User: The target is a RES domain protein from Cytophagales: MEVYRVVIARYASDLNGTGGLYTDGRWHRQGHRILYTAQSKALAILEKLVHLSRRDFAMEHRCLTLRFPDSALEDFPATQLPQQWNSRRGPEELKELGTQWLLAQKSLALRVPSVLVPGEYNVLLNPLHPLMTEVELLKNEPLLFDERLRKE

The starting design is an 85-residue minibinder: NEELKQKYLATMDPYDQELFLEFVELYKAALELTREEYLALGQKKVEDGEYSEESVFLMMDLYDLVQKTKSSDMEDIYNAFKEFQ

Backbone model:
């Protein structure tokens, strides 16, 4: 399976999920290593753009293509999505569910619905899972944002 | 220090000037605050919608860089700014 991650060039070599130690995300609590990826380049770009600060927009970005065995992918069951899962910040319940998935090391990869594009999916990777050794960095390509995408 | 800061600013367009001035403030905060206080500053900016989570990762790397030298020289601040671009 191929997945995509857009990052500031400085962190393109960091597959350890270090940013998760500093901040909460929709699917994790601060203090936990995690990688957020998307199933398409377009989705990865869009996910980046909605969180991109003016400072970050000025920085060089890379698009990573990662590959891992399809058998390492778990699907998050849609029946377990809490109320308001797709709200702007997401409920605390999603952070707890994602954090428990990380701690249990049940699977390398968890496919979750995208809030931004209904019917499309993001993929969480657990950098501490034993199968992380099966993740290959296939591509690390420059990403130039069109200037029309710059926030005011 | 102030004269050198003005020399650097004179080489920049308004957008880059804004980024540099912000970086100077983040660098100075790293000299003054504890690691925990500095992290909390970044987290607050994310909550307020000003920064991304990746910006906080950059801030904590800057904090660690600043602690190694503890320099307030404007040349060192400018060199750090270029490195973090």
């Amino acid at each position: 399976m191929e997945v995509y991650r857009v990052v500031i060039a400085r962190y393109a070599s960091d597959l350890n999920g270090t940013g998760g130690l500093y901040t909460d995300g929709r699917w994790h609590r601060q203090g936990h290593r995690i990688l957020y990826t998307a199933q398409s380049k377009a989705l990865a770009i869009l996910e980046k753009l909605v969180h991109l600060s003016r400072r970050d927009f000025a920085m060089e970005h890379r698009c990573l293509t990662l590959r891992f065995p399809d058998s390492a992918l778990e699907d998050f069951p849609a029946t377990q999505l809490p109320q308001q899962w797709n709200s702007r910040r997401g409920p605390e319940e999603l952070k707890e569910l994602g954090t428990q998935w990380l701690l249990a090391q049940k699977s390398l990869a968890l496919r979750v619905p995208s809030v931004l594009v209904p019917g499309e999916y993001n993929v969480l990777l657990n950098p501490l899972h034993p199968l992380m050794t099966e993740v290959e960095l296939l591509k690390n390509e420059p990403l130039l944002f069109d200037e029309r995408l710059r926030k005011e | 220090n102030e004269e050198l800061k003005q020399k650097y600013l004179a080489t920049m367009d308004p957008y880059d000037q804004e980024l540099f001035l912000e970086f100077v403030e983040l660098y100075k905060a790293a000299l003054e605050l504890t690691r925990e206080e500095y992290l909390a500053l970044g987290q607050k900016k994310v909550e307020d919608g000003e920064y991304s989570e990746e910006s906080v990762f950059l801030m904590m790397d800057l904090y660690d860089l600043v602690q190694k030298t503890k320099s307030s020289d404007m040349e060192d601040i400018y060199n750090a700014f270029k490195e973090f671009q």

How does it sit on the target?

Reply: All structures and binding outcomes here are computed, not measured. Binder helix 4 supplies much of the interface: E54 and D61 form salt bridges with target K48 and R10 respectively, while F57 and L58 lie against target Y11. Helix 3 meets target Y22 and Q30, helix 2 runs past target R54 and R55, and helix 5 reaches target R10.

User: Binder E53, in helix 4, only grazes target T23. Explain what E53Y does to binding.

Reply: It impairs predicted binding. The tyrosine rests on target T23 and hydrogen-bonds to R5, but binder L19 loses its backbone hydrogen bond to target R55. Accommodating the ring may shift the binder.

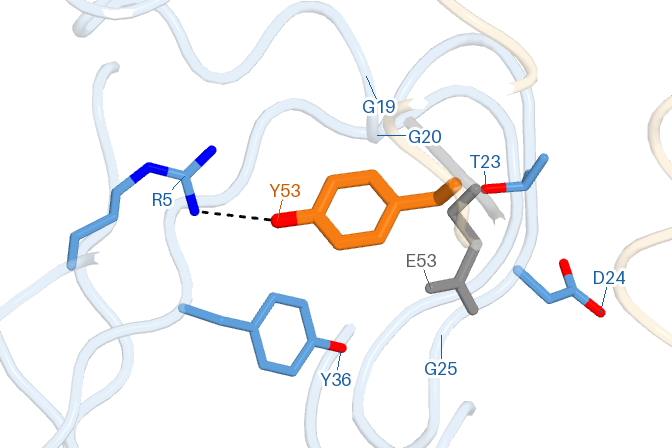
E53Y is shown near target R5 and T23, with the old side chain gray, the new one orange and target residues blue. Throughout, dashed lines are the polar contacts of just the one model drawn; the description keeps to bonds found in a majority of the models.

User: Binder L58, in helix 4, contacts target Y11 and M59, with a backbone hydrogen bond to Y11. Does L58R strengthen or weaken binding?

Reply: It is predicted to weaken it. Arginine forms a salt bridge with target D56 but approaches the positive R55. Its backbone bond disappears, as do those from binder F57 to target Y11 and binder L19 to target R55. Repulsion may contribute.

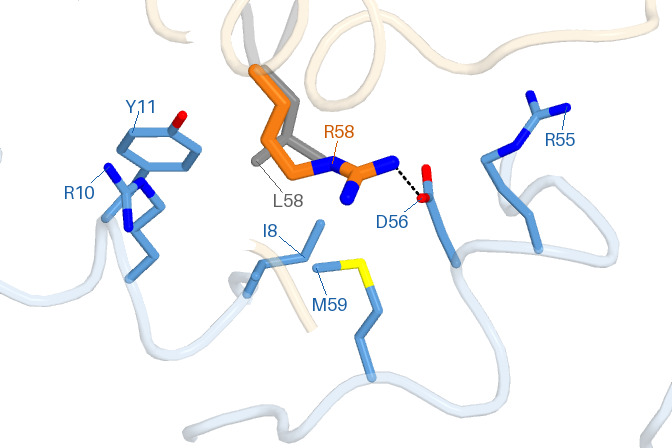
L58R is shown with target Y11, R55, D56 and M59.

User: With that same leucine changed to glutamate, is L58E a better binder than the running best?

Reply: No, it is predicted to be poorer. Glutamate pairs with target R55 but leaves M59, and binder L19 and F57 again lose their backbone bonds. Since both charges hurt, this site probably prefers a hydrophobic side chain.

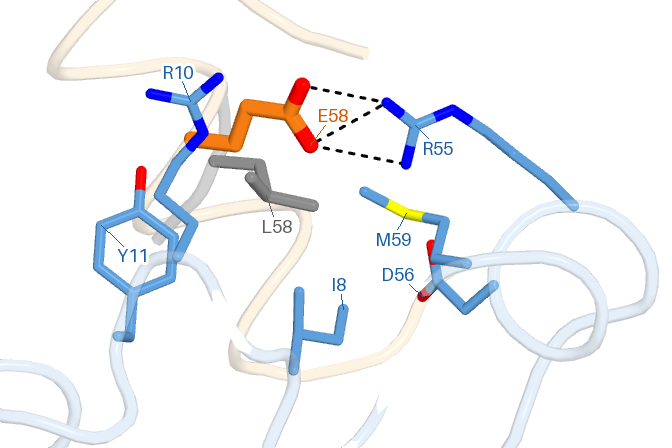
L58E is shown with target Y11, R55, D56 and M59.

User: Binder F57, in helix 4, nestles among target Y11, D14, T18 and Y22. Up, down, or flat: binding after F57W?

Reply: Up, in the prediction, so F57W becomes the running best. Tryptophan keeps those contacts and the backbone bond to target Y11, and also reaches G19. Its larger ring probably fills this patch more completely.

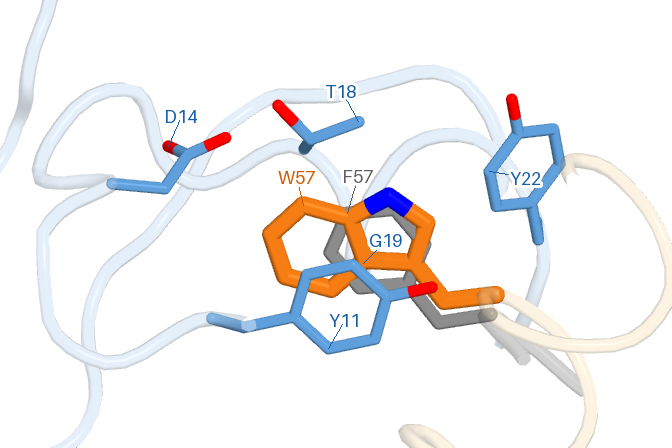
F57W is shown among target Y11, D14, T18, G19 and Y22.

User: Explain what W57E, replacing that ring between target Y11 and Y22, does to binding.

Reply: It greatly impairs predicted binding, so W57 stays. No reliable pose emerges, leaving the new contacts unknown. Glutamate probably sacrifices the aromatic packing while bringing negative charge near target D14.

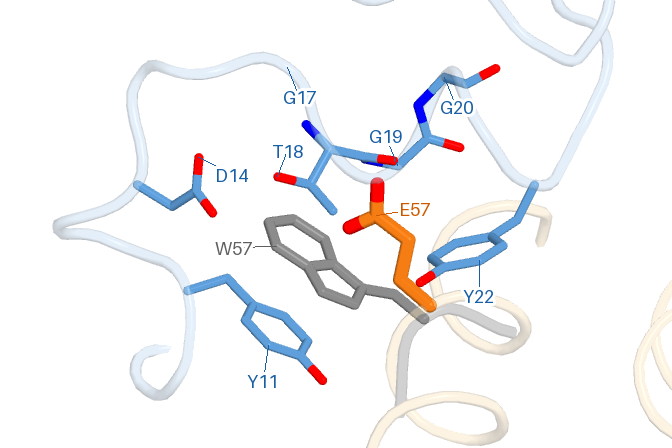
W57E is overlaid on the earlier design's pose, near target Y11, D14 and Y22.

User: Binder F23, in helix 2, brushes target R55. Does F23M strengthen or weaken binding?

Reply: Neither; predicted binding stays about the same. Methionine makes no consistent target contact, suggesting the ring adds little. A change that merely ties is not carried forward.

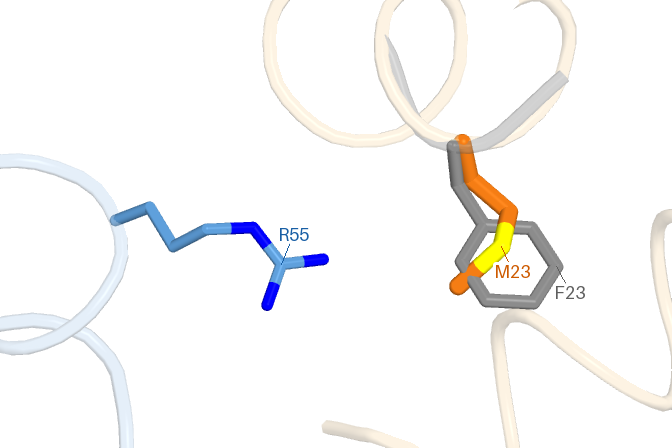
F23M is shown near target R55.

User: Binder Y15, in helix 2, leans on target R54 and hydrogen-bonds to its backbone. Is Y15T better than the running best?

Reply: No, they are predicted to be on par. Threonine loses both interactions and just skims target A58, so the tyrosine appears dispensable.

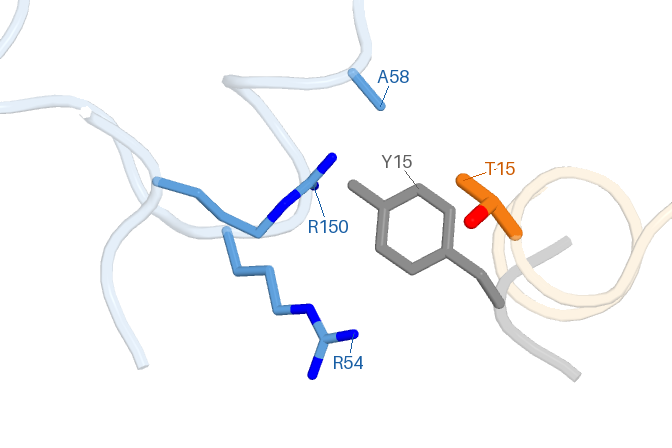
Y15T is shown with target R54, A58 and R150.

User: Binder F84, in helix 5, rests against target R10. Up, down, or flat after F84M?

Reply: Flat, as modelled. Methionine lightly touches target R10 and M59. Binder E22 loses its salt bridge to target R55, and binder V56 its packing against target Y22, apparently at little cost.

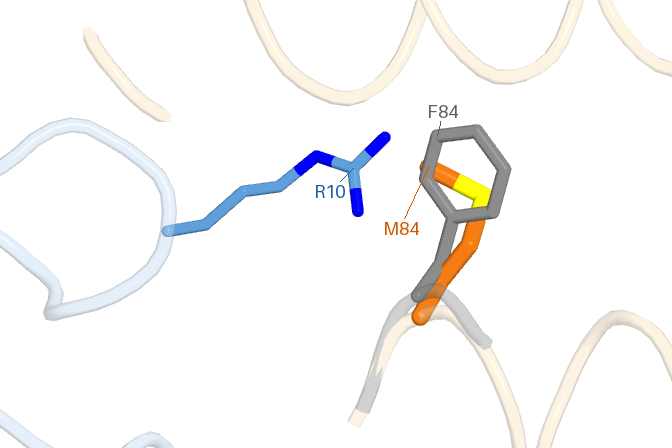
F84M is shown beside target R10.

User: Binder E18, in helix 2, forms a salt bridge with target R54. Explain what E18Q does.

Reply: It leaves predicted binding about the same. Neutral glutamine still lies against target R54, suggesting the charge pair contributes little.

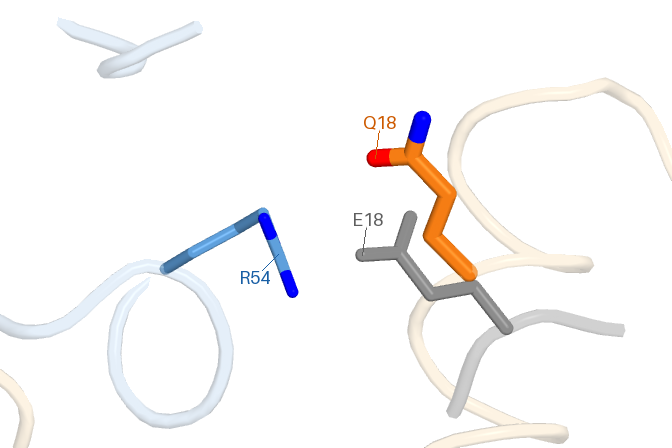
E18Q is shown beside target R54.

User: Does E18S, shortening that same partner of target R54, strengthen or weaken binding?

Reply: Neither, by prediction. Serine hydrogen-bonds to target R54, so neither length nor charge seems essential here.

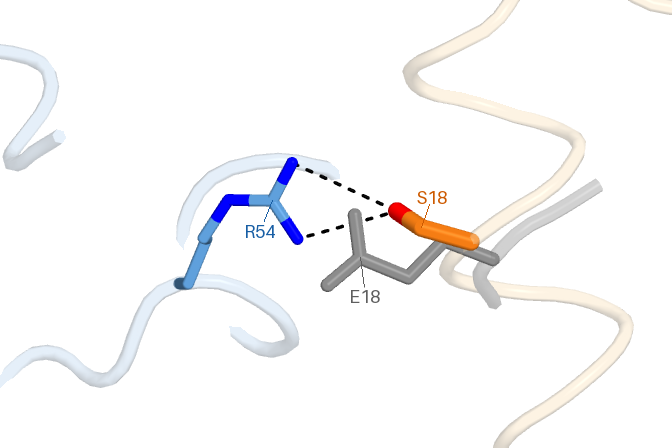
E18S is shown beside target R54.

User: Binder E83, in helix 5, scarcely reaches target R10. Is E83K better than the running best?

Reply: No, their predicted binding is similar. Lysine also only grazes target R10, probably too little for the charge reversal to matter. Binder V56 loses its packing against target Y22.

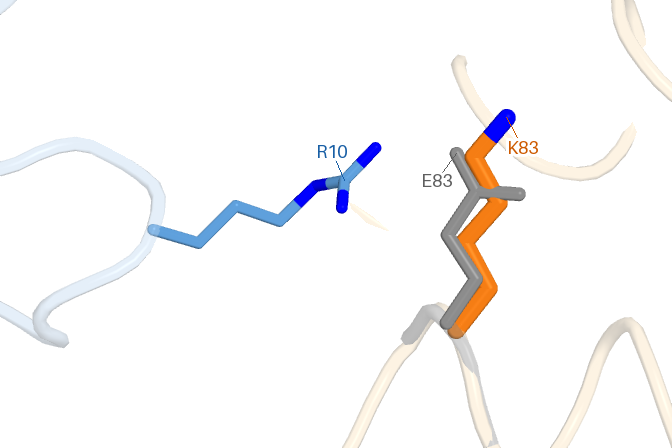
E83K is shown near target R10.

User: Binder L39, in helix 3, sits against target Y22. Up, down, or flat after L39I?

Reply: Down, in the prediction. Isoleucine only brushes target Y22 and Q30, and binder V56 slips off target Y22. That V56 loss also occurs in neutral rounds, so the likelier cause is shape: isoleucine branches nearer the backbone and may cover the ring less well.

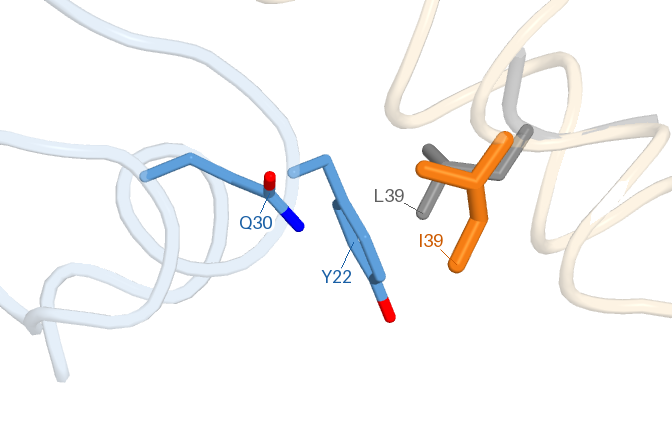
L39I is shown with target Y22 and Q30.

User: Explain what F84L does, replacing the binder ring that rests on target R10.

Reply: It leaves predicted binding essentially unchanged. Leucine makes glancing contact with target R10 and M59, while binder L58 loses its packing against target I8. As with methionine, the ring seems optional.

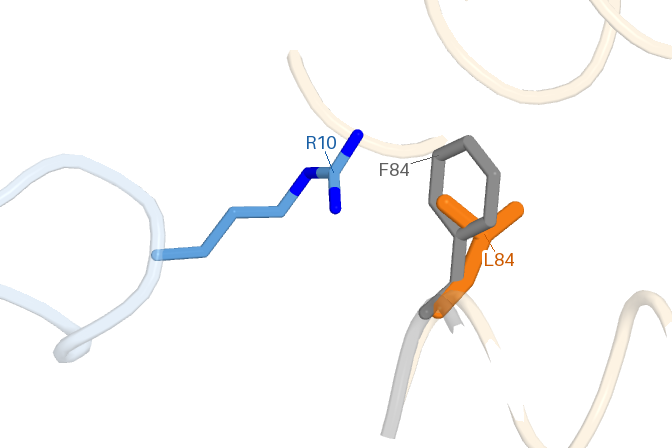
F84L is shown beside target R10.

User: In the running best, binder S55 of helix 4 hydrogen-bonds to target D56. Does S55D strengthen or weaken binding?

Reply: It is predicted to strengthen it, making F57W+S55D the running best. Aspartate hydrogen-bonds to target S53, and a charged acceptor may suit that hydroxyl. However, both it and binder E54 now lie near the negative target D56, and binder V56 leaves target Y22, so the contacts do not fully explain the gain.

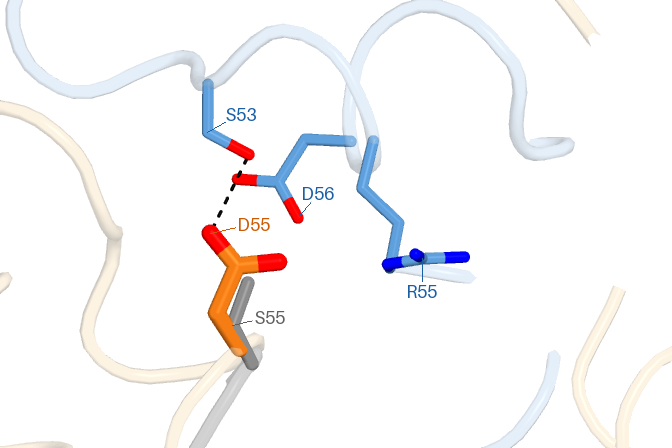
S55D is shown with target S53, R55 and D56.

User: Binder F84 still lies against target R10. Is F84L on this new background better than the running best?

Reply: No, they are again predicted to be on par. Leucine skims target R10 and M59 as before, reinforcing the impression of a tolerant position.

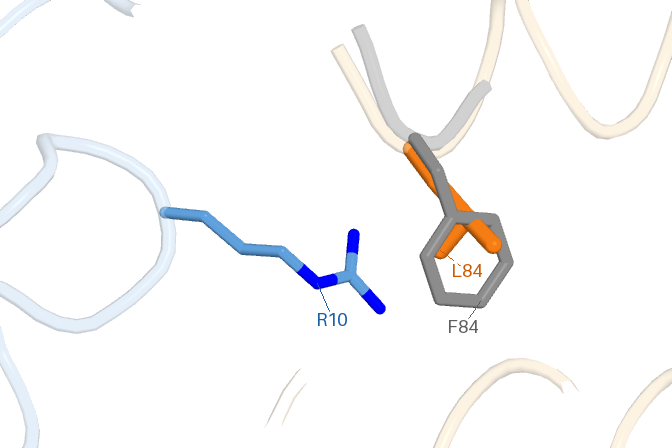
F84L is shown in this round's design, beside target R10.

User: Binder K44, in helix 3, has no persistent target contact. Up, down, or flat after K44Q?

Reply: Flat, as computed. Glutamine finds no lasting partner either, probably because this position lies outside the interface.

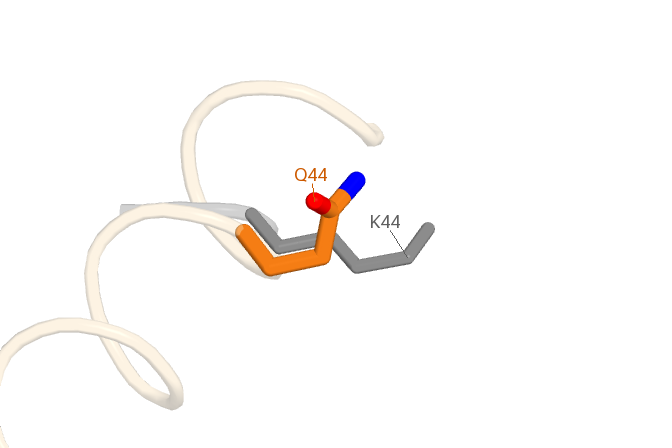
K44Q is shown with no target residue close enough to draw.

User: Binder L26, in helix 2, also lacks a regular target contact. Explain what L26E does.

Reply: It leaves predicted binding about the same. Binder E26 and D55 gain salt bridges to target R55, and binder E22 gains one to target R54, but binder L19 loses its backbone bond to target R55. That loss, or the cost of stripping water from the charges, may offset the new pairs.

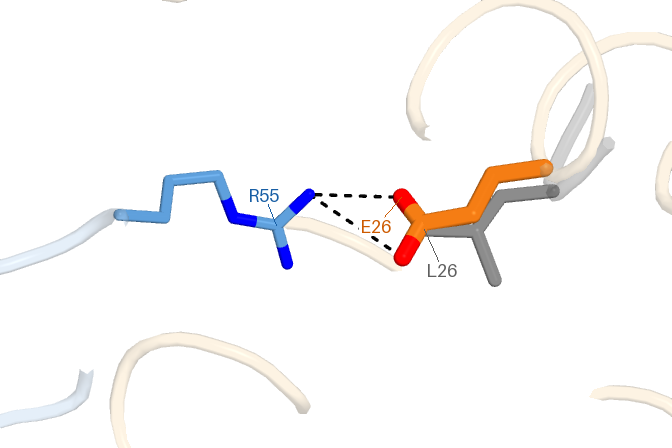
L26E is shown near target R55.

User: Binder Q43, in helix 3, hydrogen-bonds to target Q30 and the backbone of target Y22. Does Q43N strengthen or weaken binding?

Reply: Neither; predicted binding holds about level. The shorter asparagine keeps only the bond to target Y22, suggesting the one to Q30 is expendable.

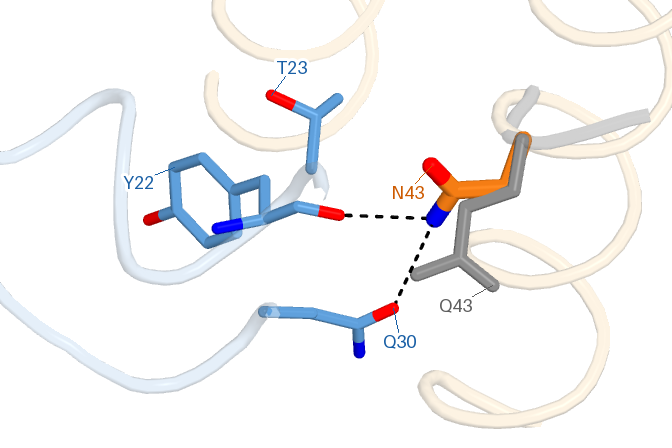
Q43N is shown with target Y22, T23 and Q30.

User: Which design is best overall, and what does this target want?

Reply: F57W+S55D is best, with a confidently modelled interface and better predicted binding than the start: NEELKQKYLATMDPYDQELFLEFVELYKAALELTREEYLALGQKKVEDGEYSEEDVWLMMDLYDLVQKTKSSDMEDIYNAFKEFQ

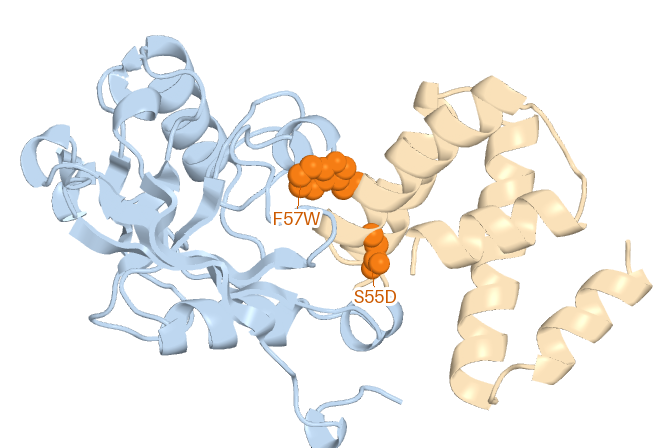
The final complex has the target in pale blue, the binder in pale orange, and binder W57 and D55 as orange spheres.

The predictions favor an interface centered on binder helix 4. Position 57 wants a large aromatic against target Y11, G19 and Y22, with tryptophan ahead of phenylalanine. Position 58 favors leucine over either charge beside target Y11 and M59, and position 55 favors aspartate over serine near target S53. In helix 3, leucine at 39 suits target Y22. Binder E54 and D61 retain their salt bridges to target K48 and R10, though no round tests them.

Binder positions 15, 18, 23, 26, 43, 44, 83 and 84 tolerate the single changes tried. The predictions argue against glutamate at 57 above all, and also against charge at 58, tyrosine at 53 and isoleucine at 39. Extra salt bridges around target R54 and R55 bring no predicted gain, so preserving the close fit against the target's two tyrosines comes first.